# Nanobody binding to a Pedobacter lipocalin-like domain-containing protein

Target sequence: MKKTLLIIFVAIGIHAQAQNKSLDQKLIGKWKAISKIEIEKTNGEVSETEKELYKAGEKSYEFTKKNTVIISQGYGKHKEELPAFSQANKLFLGKDNKNKTPYIVSFGQGKVKLLKTETKTKKGKNIVETEEVILIQ

Starting nanobody, numbered sequentially along the chain: QVQLVESGGGLVRTGGSLRLSCAASGSILSKYRVKWYRQAPGLQREWIATIRSKGKAYYASSVEGRFTGSRENEETVYLYLNNLEPEDTAVYYCEVLDAEDGGFYWGQGTQVTVSS

Predicted starting complex, target first:
Amino acid sequence: MKKTLLIIFVAIGIHAQAQNKSLDQKLIGKWKAISKIEIEKTNGEVSETEKELYKAGEKSYEFTKKNTVIISQGYGKHKEELPAFSQANKLFLGKDNKNKTPYIVSFGQGKVKLLKTETKTKKGKNIVETEEVILIQ
Amino acid sequence: QVQLVESGGGLVRTGGSLRLSCAASGSILSKYRVKWYRQAPGLQREWIATIRSKGKAYYASSVEGRFTGSRENEETVYLYLNNLEPEDTAVYYCEVLDAEDGGFYWGQGTQVTVSS
């Protein structure tokens, strides 16, 4: 019987010389993307929703020991390799990722949830954008 | 019932260009990502492009740099085909996932023929 498990990682800071940033070992490997959900709220109300369900083999994430992620789309016909590192339960992706909102990572029963929430103001309105990606191994 | 209509195919010489259209009534194209596939005779259907609802596009490496997807209005998504080669000869289809009903919808396709 499989159960969803929320794992809370306590980051232990080591004060040796500037540590090389690394990916969470539990992320290392290849993951199939199941879904991506993007929600935009304007002044607290949903203003836009985009949902994708991926067919078998359509999209994958491979987190490497070289602190990158290879994102494969289109059944392997489009690939992109981006810098990536972890800090506690946060995942920082992409070029200049130290200045970007990280994903919050949740693990459970062979699944990973990547959740990112960004808030901004546009023309006097509060915009909240949420992105959820579900991966399986 | 979702109905997609592909158009804009035709016969062109190598190096030529075409603009394909994917049209639907209502808001389905503005709400969801649109995917383009092609199928040459005797071959399996091949994904070639995805255009997100917000306009960002992804391409198969075989067409990247030559094909461009765009969203120019809420009822139509375009695929610009440039520098065409005989290997691009195929029937081209657009597809959308309606995330509310989980259904994949596609049209009848539009023929592209590239001559030497």

All structures were modelled, so every effect on binding is a prediction rather than a measurement.

## Charge pairs around target E50 and E52

The first variant combined R33K, R52E, Y59F and E95R. In the starting nanobody, the initial template, R33 formed salt bridges with target E50 and E52, R52 with target E38, and E95 with target K55, while the Y59 backbone hydrogen-bonded to target H78. With these replacements, predicted binding was far poorer. No reliable pose emerged, possibly because two charge reversals turned attraction into repulsion.

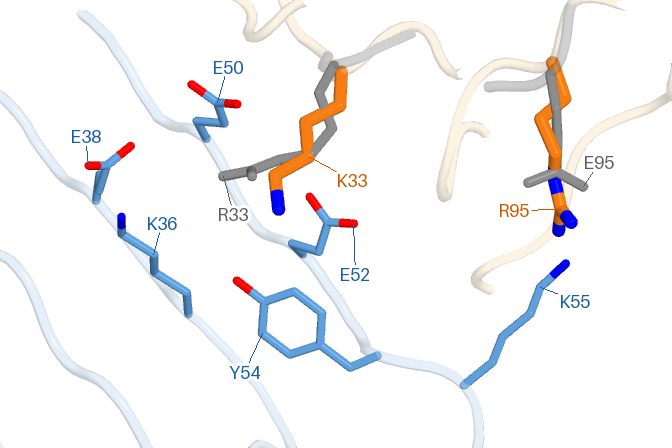
R33K and E95R overlaid on the template's pose, with old side chains gray, new ones orange, and target residues, including E50, E52 and K55, blue. The close-ups each come from a single predicted structure, whose polar contacts are dashed; the discussion ignores those that don't recur across predictions.

R33P alone removed the arginine that paired with target E50 and E52 but also lay near the positive target K36. Its predicted effect on binding: strongly favorable. Proline rested against both glutamates, and binder Y32, K54 and A99 gained contacts with target K51, E40 and L53, respectively. A stiffer CDR1 and less repulsion may have outweighed the lost salt bridges. This variant became the template.

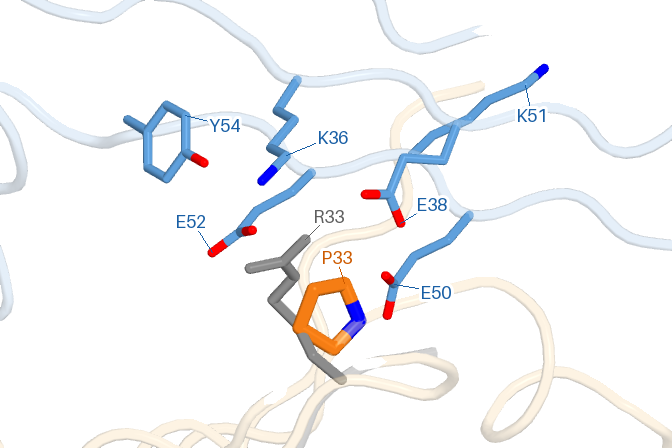
R33P beside target K36, E50 and E52.

P33R, Y58W, A99L and E100S changed that proline, a tyrosine against target Q73 and H78, an alanine against target K51 and L53, and a glutamate paired with target K51. The modelled interface was much less stable. R33 recovered only the bridge to target E52, and S100 made no lasting contact. Undoing the proline probably contributed.

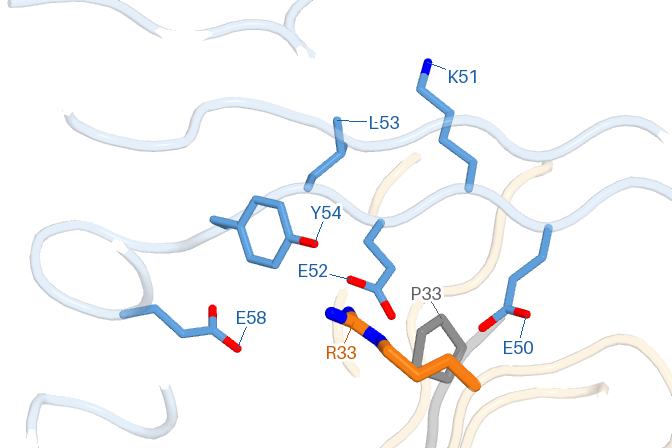
P33R beside target E50, K51 and E52.

## Packing against target K51, L53 and H78

Y32W, Y58L and L97F altered side chains lying against target K51, the target Q73/H78 pair and target L53, respectively. The predicted binding verdict was unfavorable. Each new residue kept those partners, although binder R52 lost a salt bridge to target E50. The contacts did not single out a cause.

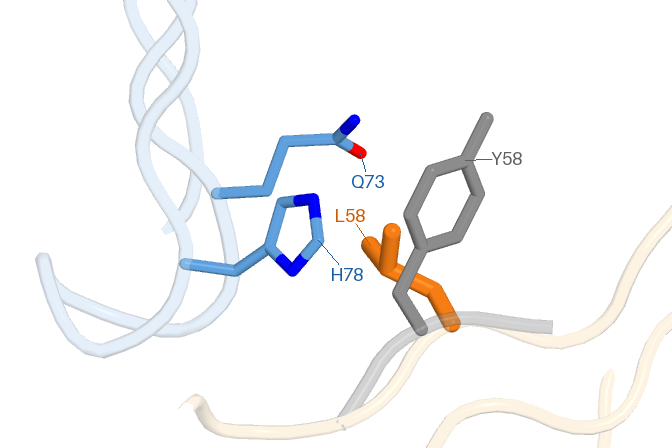
Y58L beside target Q73 and H78.

## CDR1 and CDR2 along the acidic strand

K31E, K35N and S53R came next. K31 shared a backbone hydrogen bond with target K51, K35 bridged to target E52 and E58, and S53 hydrogen-bonded to target E50. With these acquired, the complex was expected to be far less stable. The binder could not be placed reliably, perhaps because losing two lysines suited this acidic surface poorly.

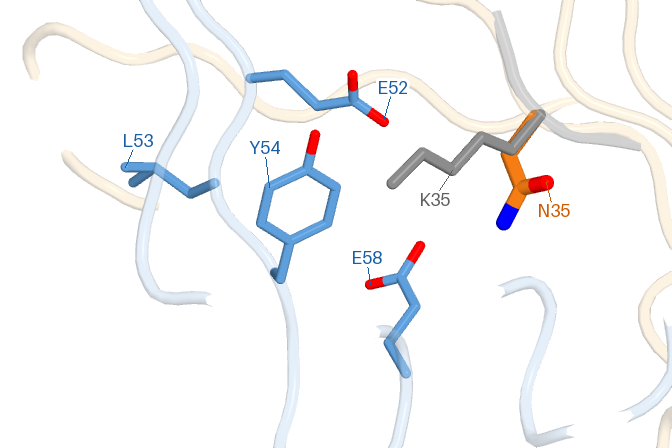
K35N overlaid on the template's pose, near target E52 and E58.

K35T, R52P, S53N and Y59R replaced the same K35 and S53, an arginine paired with target E38 and E50, and the tyrosine whose backbone held target H78. In predicted binding, this variant fell far below the template. Its pose was unresolved; removing the salt bridges of both K35 and R52 was a plausible cause.

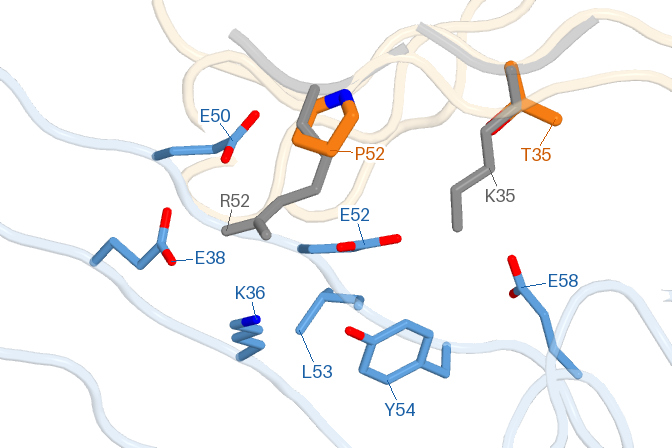
R52P and K35T overlaid on the template's pose, near target E38, E50, E52 and E58.

P33R, K54N and K56W changed the proline on target E50 and E52, a lysine paired with target E40 and E129, and a lysine without a steady partner. Once they were made, computed binding was much poorer. No dependable pose remained, possibly reflecting the loss of both the proline and the K54 charge pairs.

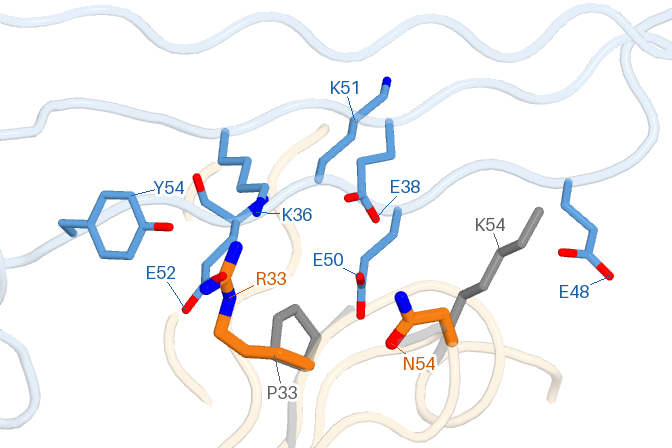
P33R and K54N overlaid on the template's pose, near target E48, E50 and E52.

K31Y, P33N and F104W affected the backbone partner of target K51, the same proline, and a ring against target K55. Predicted effect: strongly unfavorable. N33 hydrogen-bonded to target E52 and W104 stayed on target K55, but positions 31 and 53 lost their backbone bonds to the target. The loops had probably loosened from the strand.

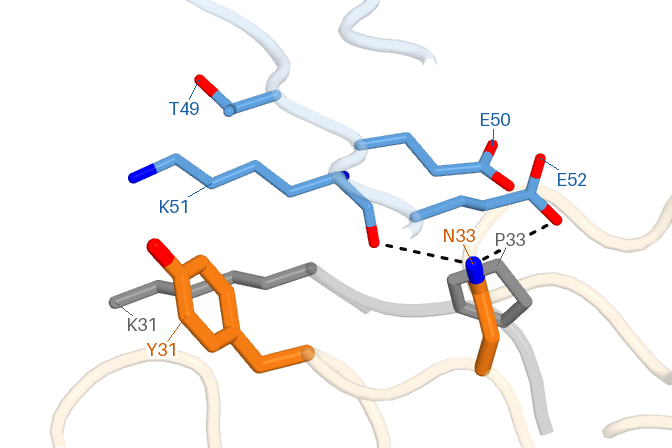
P33N and K31Y beside target E50, K51 and E52.

K31V, S53R and Y58W changed residues touching target K51, target E50 and the target Q73/H78 pair, respectively. The resulting interface was predicted to be more stable. V31 and R53 kept their backbone bonds, with valine now lying against target K51 and arginine bridging to target E48, while W58 retained both partners. Binder E46 and K56 also paired with target K77 and E38, respectively. Adding contacts while preserving the backbone bonds may explain the gain. All three replacements entered the template.

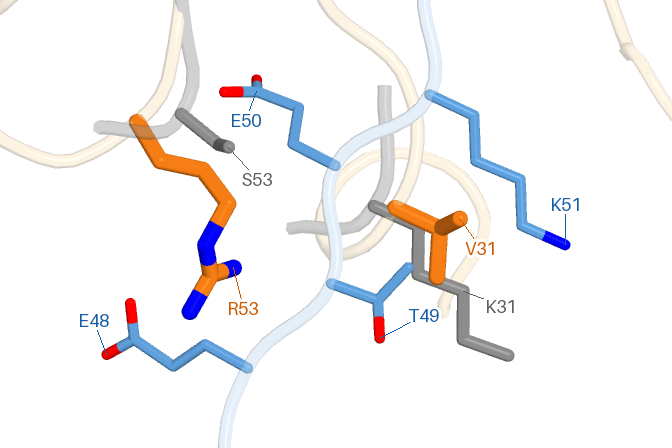
S53R and K31V beside target E48, E50 and K51.

P33Y, K35N, K54D and E95W replaced the proline on target E50 and E52 and three charged residues: K35 paired with target E52 and E58, K54 with target E40, E48 and E129, and E95 with target K55. The computed verdict on binding was strongly unfavorable. No trustworthy pose was found, plausibly because those pairs were removed and an aspartate was introduced beside glutamates.

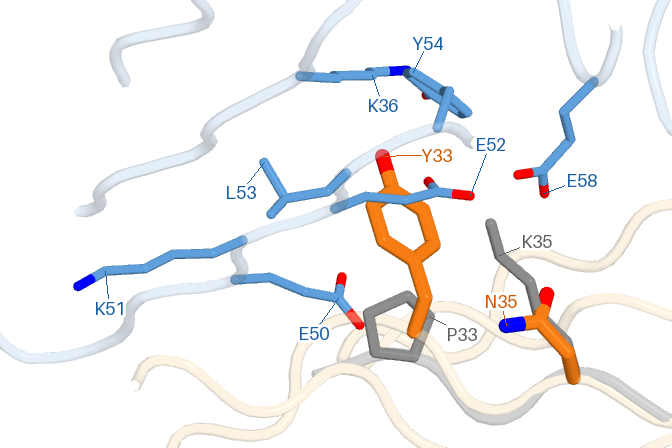
K35N and P33Y overlaid on the template's pose, near target E50, E52 and E58.

## The loops around target K51 and L53

Y32T, R52P, A99P and G102E were made together. Y32 touched target K51, A99 touched target K51 and L53, R52 bridged to target E38, E50 and E52 while lying near target K36, and G102 had no steady partner. With these changes, the complex was expected to be more stable.

T32 hydrogen-bonded to the backbone of target K51, P99 lay against that lysine, and E102 paired with its charge while touching target L53. Binder L97 extended its contacts to target K51 and E52, and W58 reached target E80. P52 only grazed target E50, so the closer hold on target K51 may have offset the lost arginine bridges. All four replacements were carried forward.

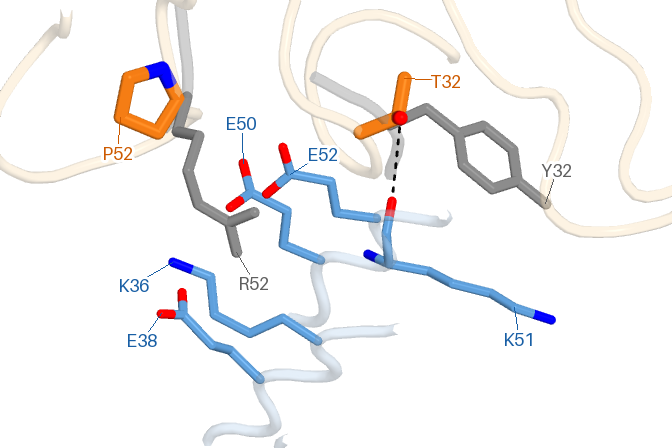
R52P and Y32T beside target E38, E50, K51 and E52.

V31A, T32I and L97I changed both residues bonded to the backbone of target K51, plus the leucine spanning target K51, E52 and L53. This variant's predicted binding greatly underperformed the template's. A31 and I32 hardly reached the target, I97 touched only target L53, and binder P99 and E102 no longer lay against target K51. The grip on that lysine had apparently opened.

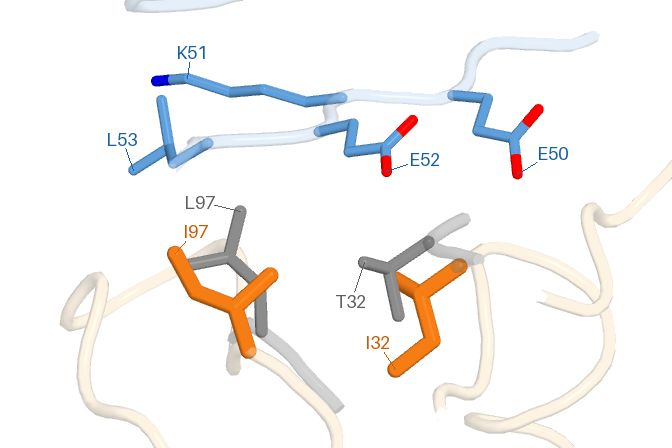
L97I and T32I beside target E50, K51, E52 and L53.

S30K, T32D and R53L replaced a serine grazing target T49, the threonine bonded to target K51, and the arginine holding target E48 and E50. With them in place, binding was predicted to be far poorer. The pose was uncertain; adding an acid and removing an arginine beside target glutamates may have been responsible.

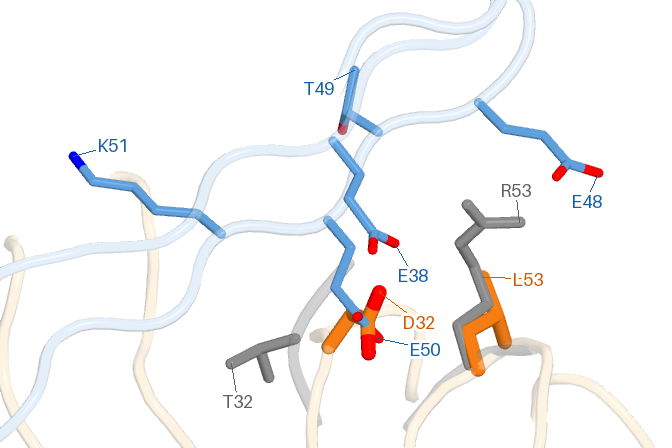
R53L and T32D overlaid on the template's pose, near target E48, E50 and K51.

L97R alone put a charge in place of the leucine across target K51, E52 and L53. Computed effect on binding: unfavorable. Arginine bridged to target E58 and bonded to the backbone of target L53, but sat near the positive target K55. Binder E102 lost its bridge to target K51, and W47 its contact with target Y75. The new polar bonds apparently could not repay the repulsion and lost packing.

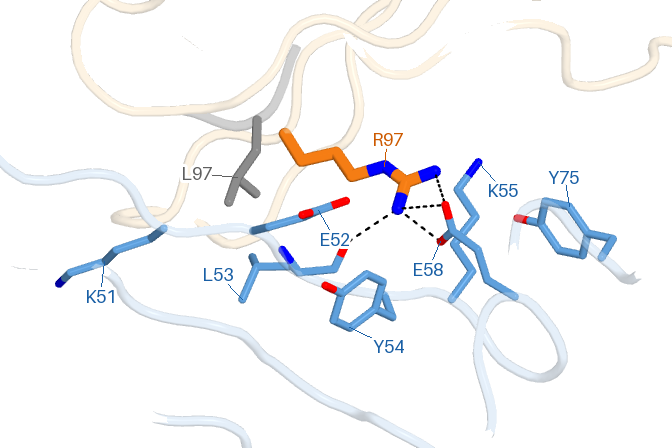
L97R beside target K51, L53, K55 and E58.

T32Y, P33V, T50V and F104Y followed. T32 bonded to target K51, P33 lay on target E50 and E52, T50 grazed target E52, and F104 covered target L53 and K55. The modelled interface was far less stable afterward. Despite new hydrogen bonds, including one from Y104 to the target L53 backbone, Y32 had no steady partner, V33 touched only target E50, and V31 lost its backbone bond. CDR1 had probably slipped.

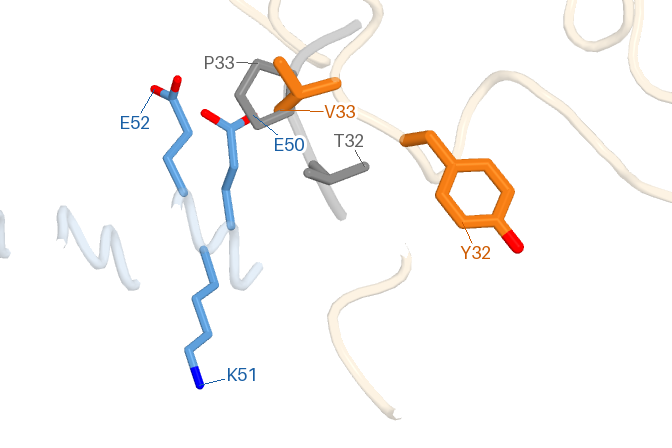
P33V and T32Y beside target E50, K51 and E52.

T32Y, E102D and G103K changed two partners of target K51 and a glycine without lasting contacts. The predicted binding verdict was unfavorable. D102 kept the salt bridge but no longer lay against that lysine, Y32 only brushed the strand, K103 found no partner, and V31 lost its backbone bond. Since earlier templates had tolerated Y32, the cost may have come from surrendering the T32 and E102 contacts.

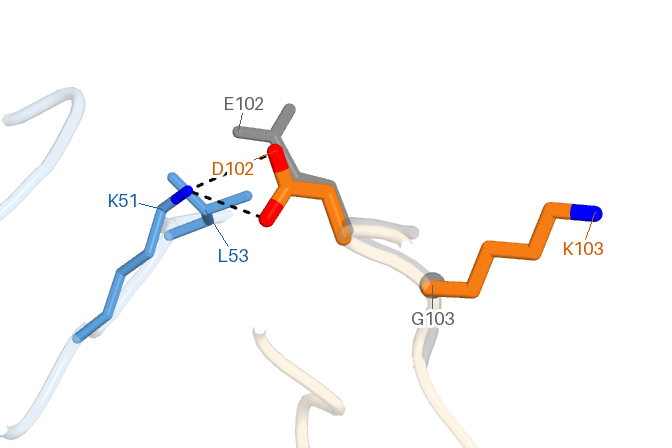
E102D and G103K beside target K51 and L53.

V31A, P33S, K35N and L97F replaced residues that together held target E50 through L53 and target E58. Given these replacements, the complex was expected to be much less stable. No convincing pose resulted, perhaps because the proline's rigidity and the K35 salt bridges disappeared together.

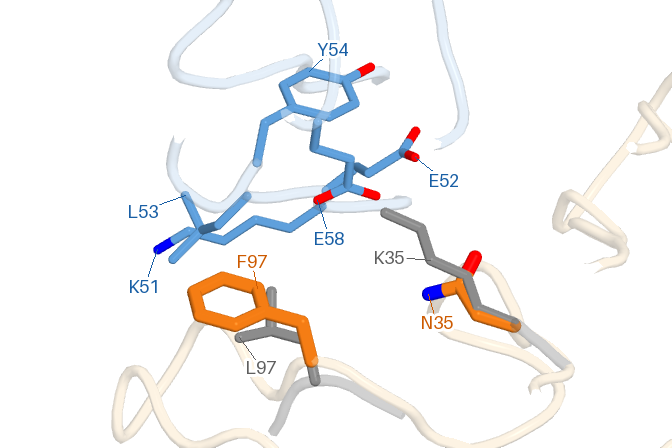
K35N and L97F overlaid on the template's pose, near target E52, L53 and E58.

P52I, Y59H, E102P and F104N changed a proline grazing target E50, the backbone partner of target H78, and two CDR3 residues covering target K51, L53 and K55. Predicted binding trailed the template's by a wide margin. I52 lay against target E50 and H59 kept the backbone bond, but P102 had no steady contact, N104 scarcely reached target K55, and L97 lost target K51 and E52. Weakened CDR3 contacts were the likeliest cause.

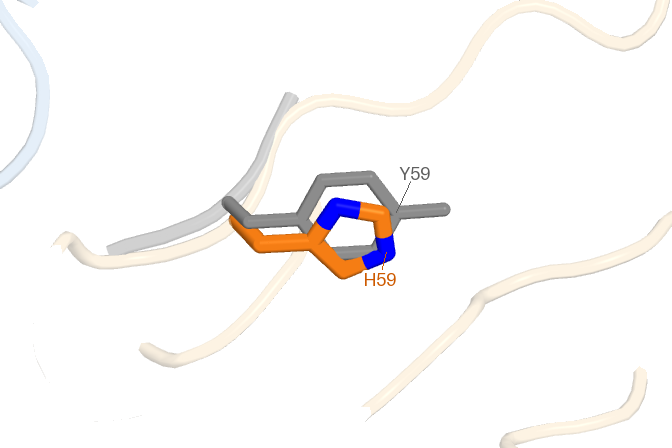
Y59H, with no target residue close enough to be drawn.

## The whole interface

The best design carried K31V, Y32T, R33P, R52P, S53R, Y58W, A99P and G102E. Its interface was modelled with confidence, and its predicted binding was far better than the starting nanobody's.

Final sequence: QVQLVESGGGLVRTGGSLRLSCAASGSILSVTPVKWYRQAPGLQREWIATIPRKGKAWYASSVEGRFTGSRENEETVYLYLNNLEPEDTAVYYCEVLDPEDEGFYWGQGTQVTVSS

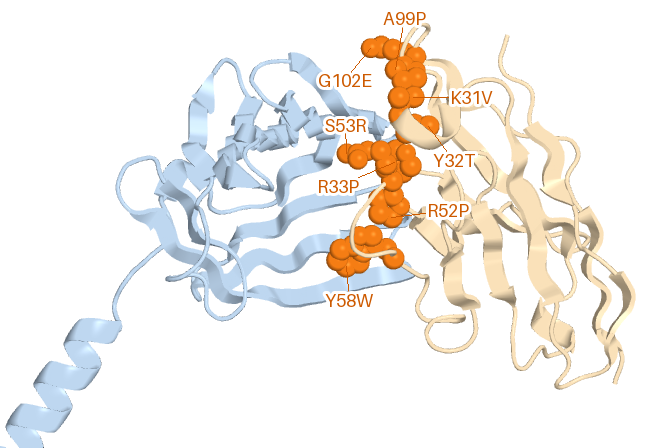
The final complex, with the target pale blue, the binder pale orange, and side chains that differ from the start as orange spheres.

The predictions favored a binder that followed the target strand from E48 to L53 closely. In CDR1, that meant a backbone bond from V31, a small hydrogen-bonding threonine at 32, and proline at 33, the only benefit isolated by a single replacement. The preferred charges complemented the target's: binder K35 against target E52 and E58, binder R53 and K54 against target E48, and binder E95 and E102 against target K55 and K51, respectively.

The favored design also kept nonpolar L97, P99 and F104 over the target's K51 to K55 stretch. Its aromatic Y37, W47 and W58 covered the patch around target Y75 and H78, although positions 37 and 47 were never varied.

The predictions argued against arginine at binder position 33 or 97. They also disfavored variants that gave up P33, removed the charge at 35, 54 or 95, or broke the backbone bonds to target K51, though that evidence came from combined replacements.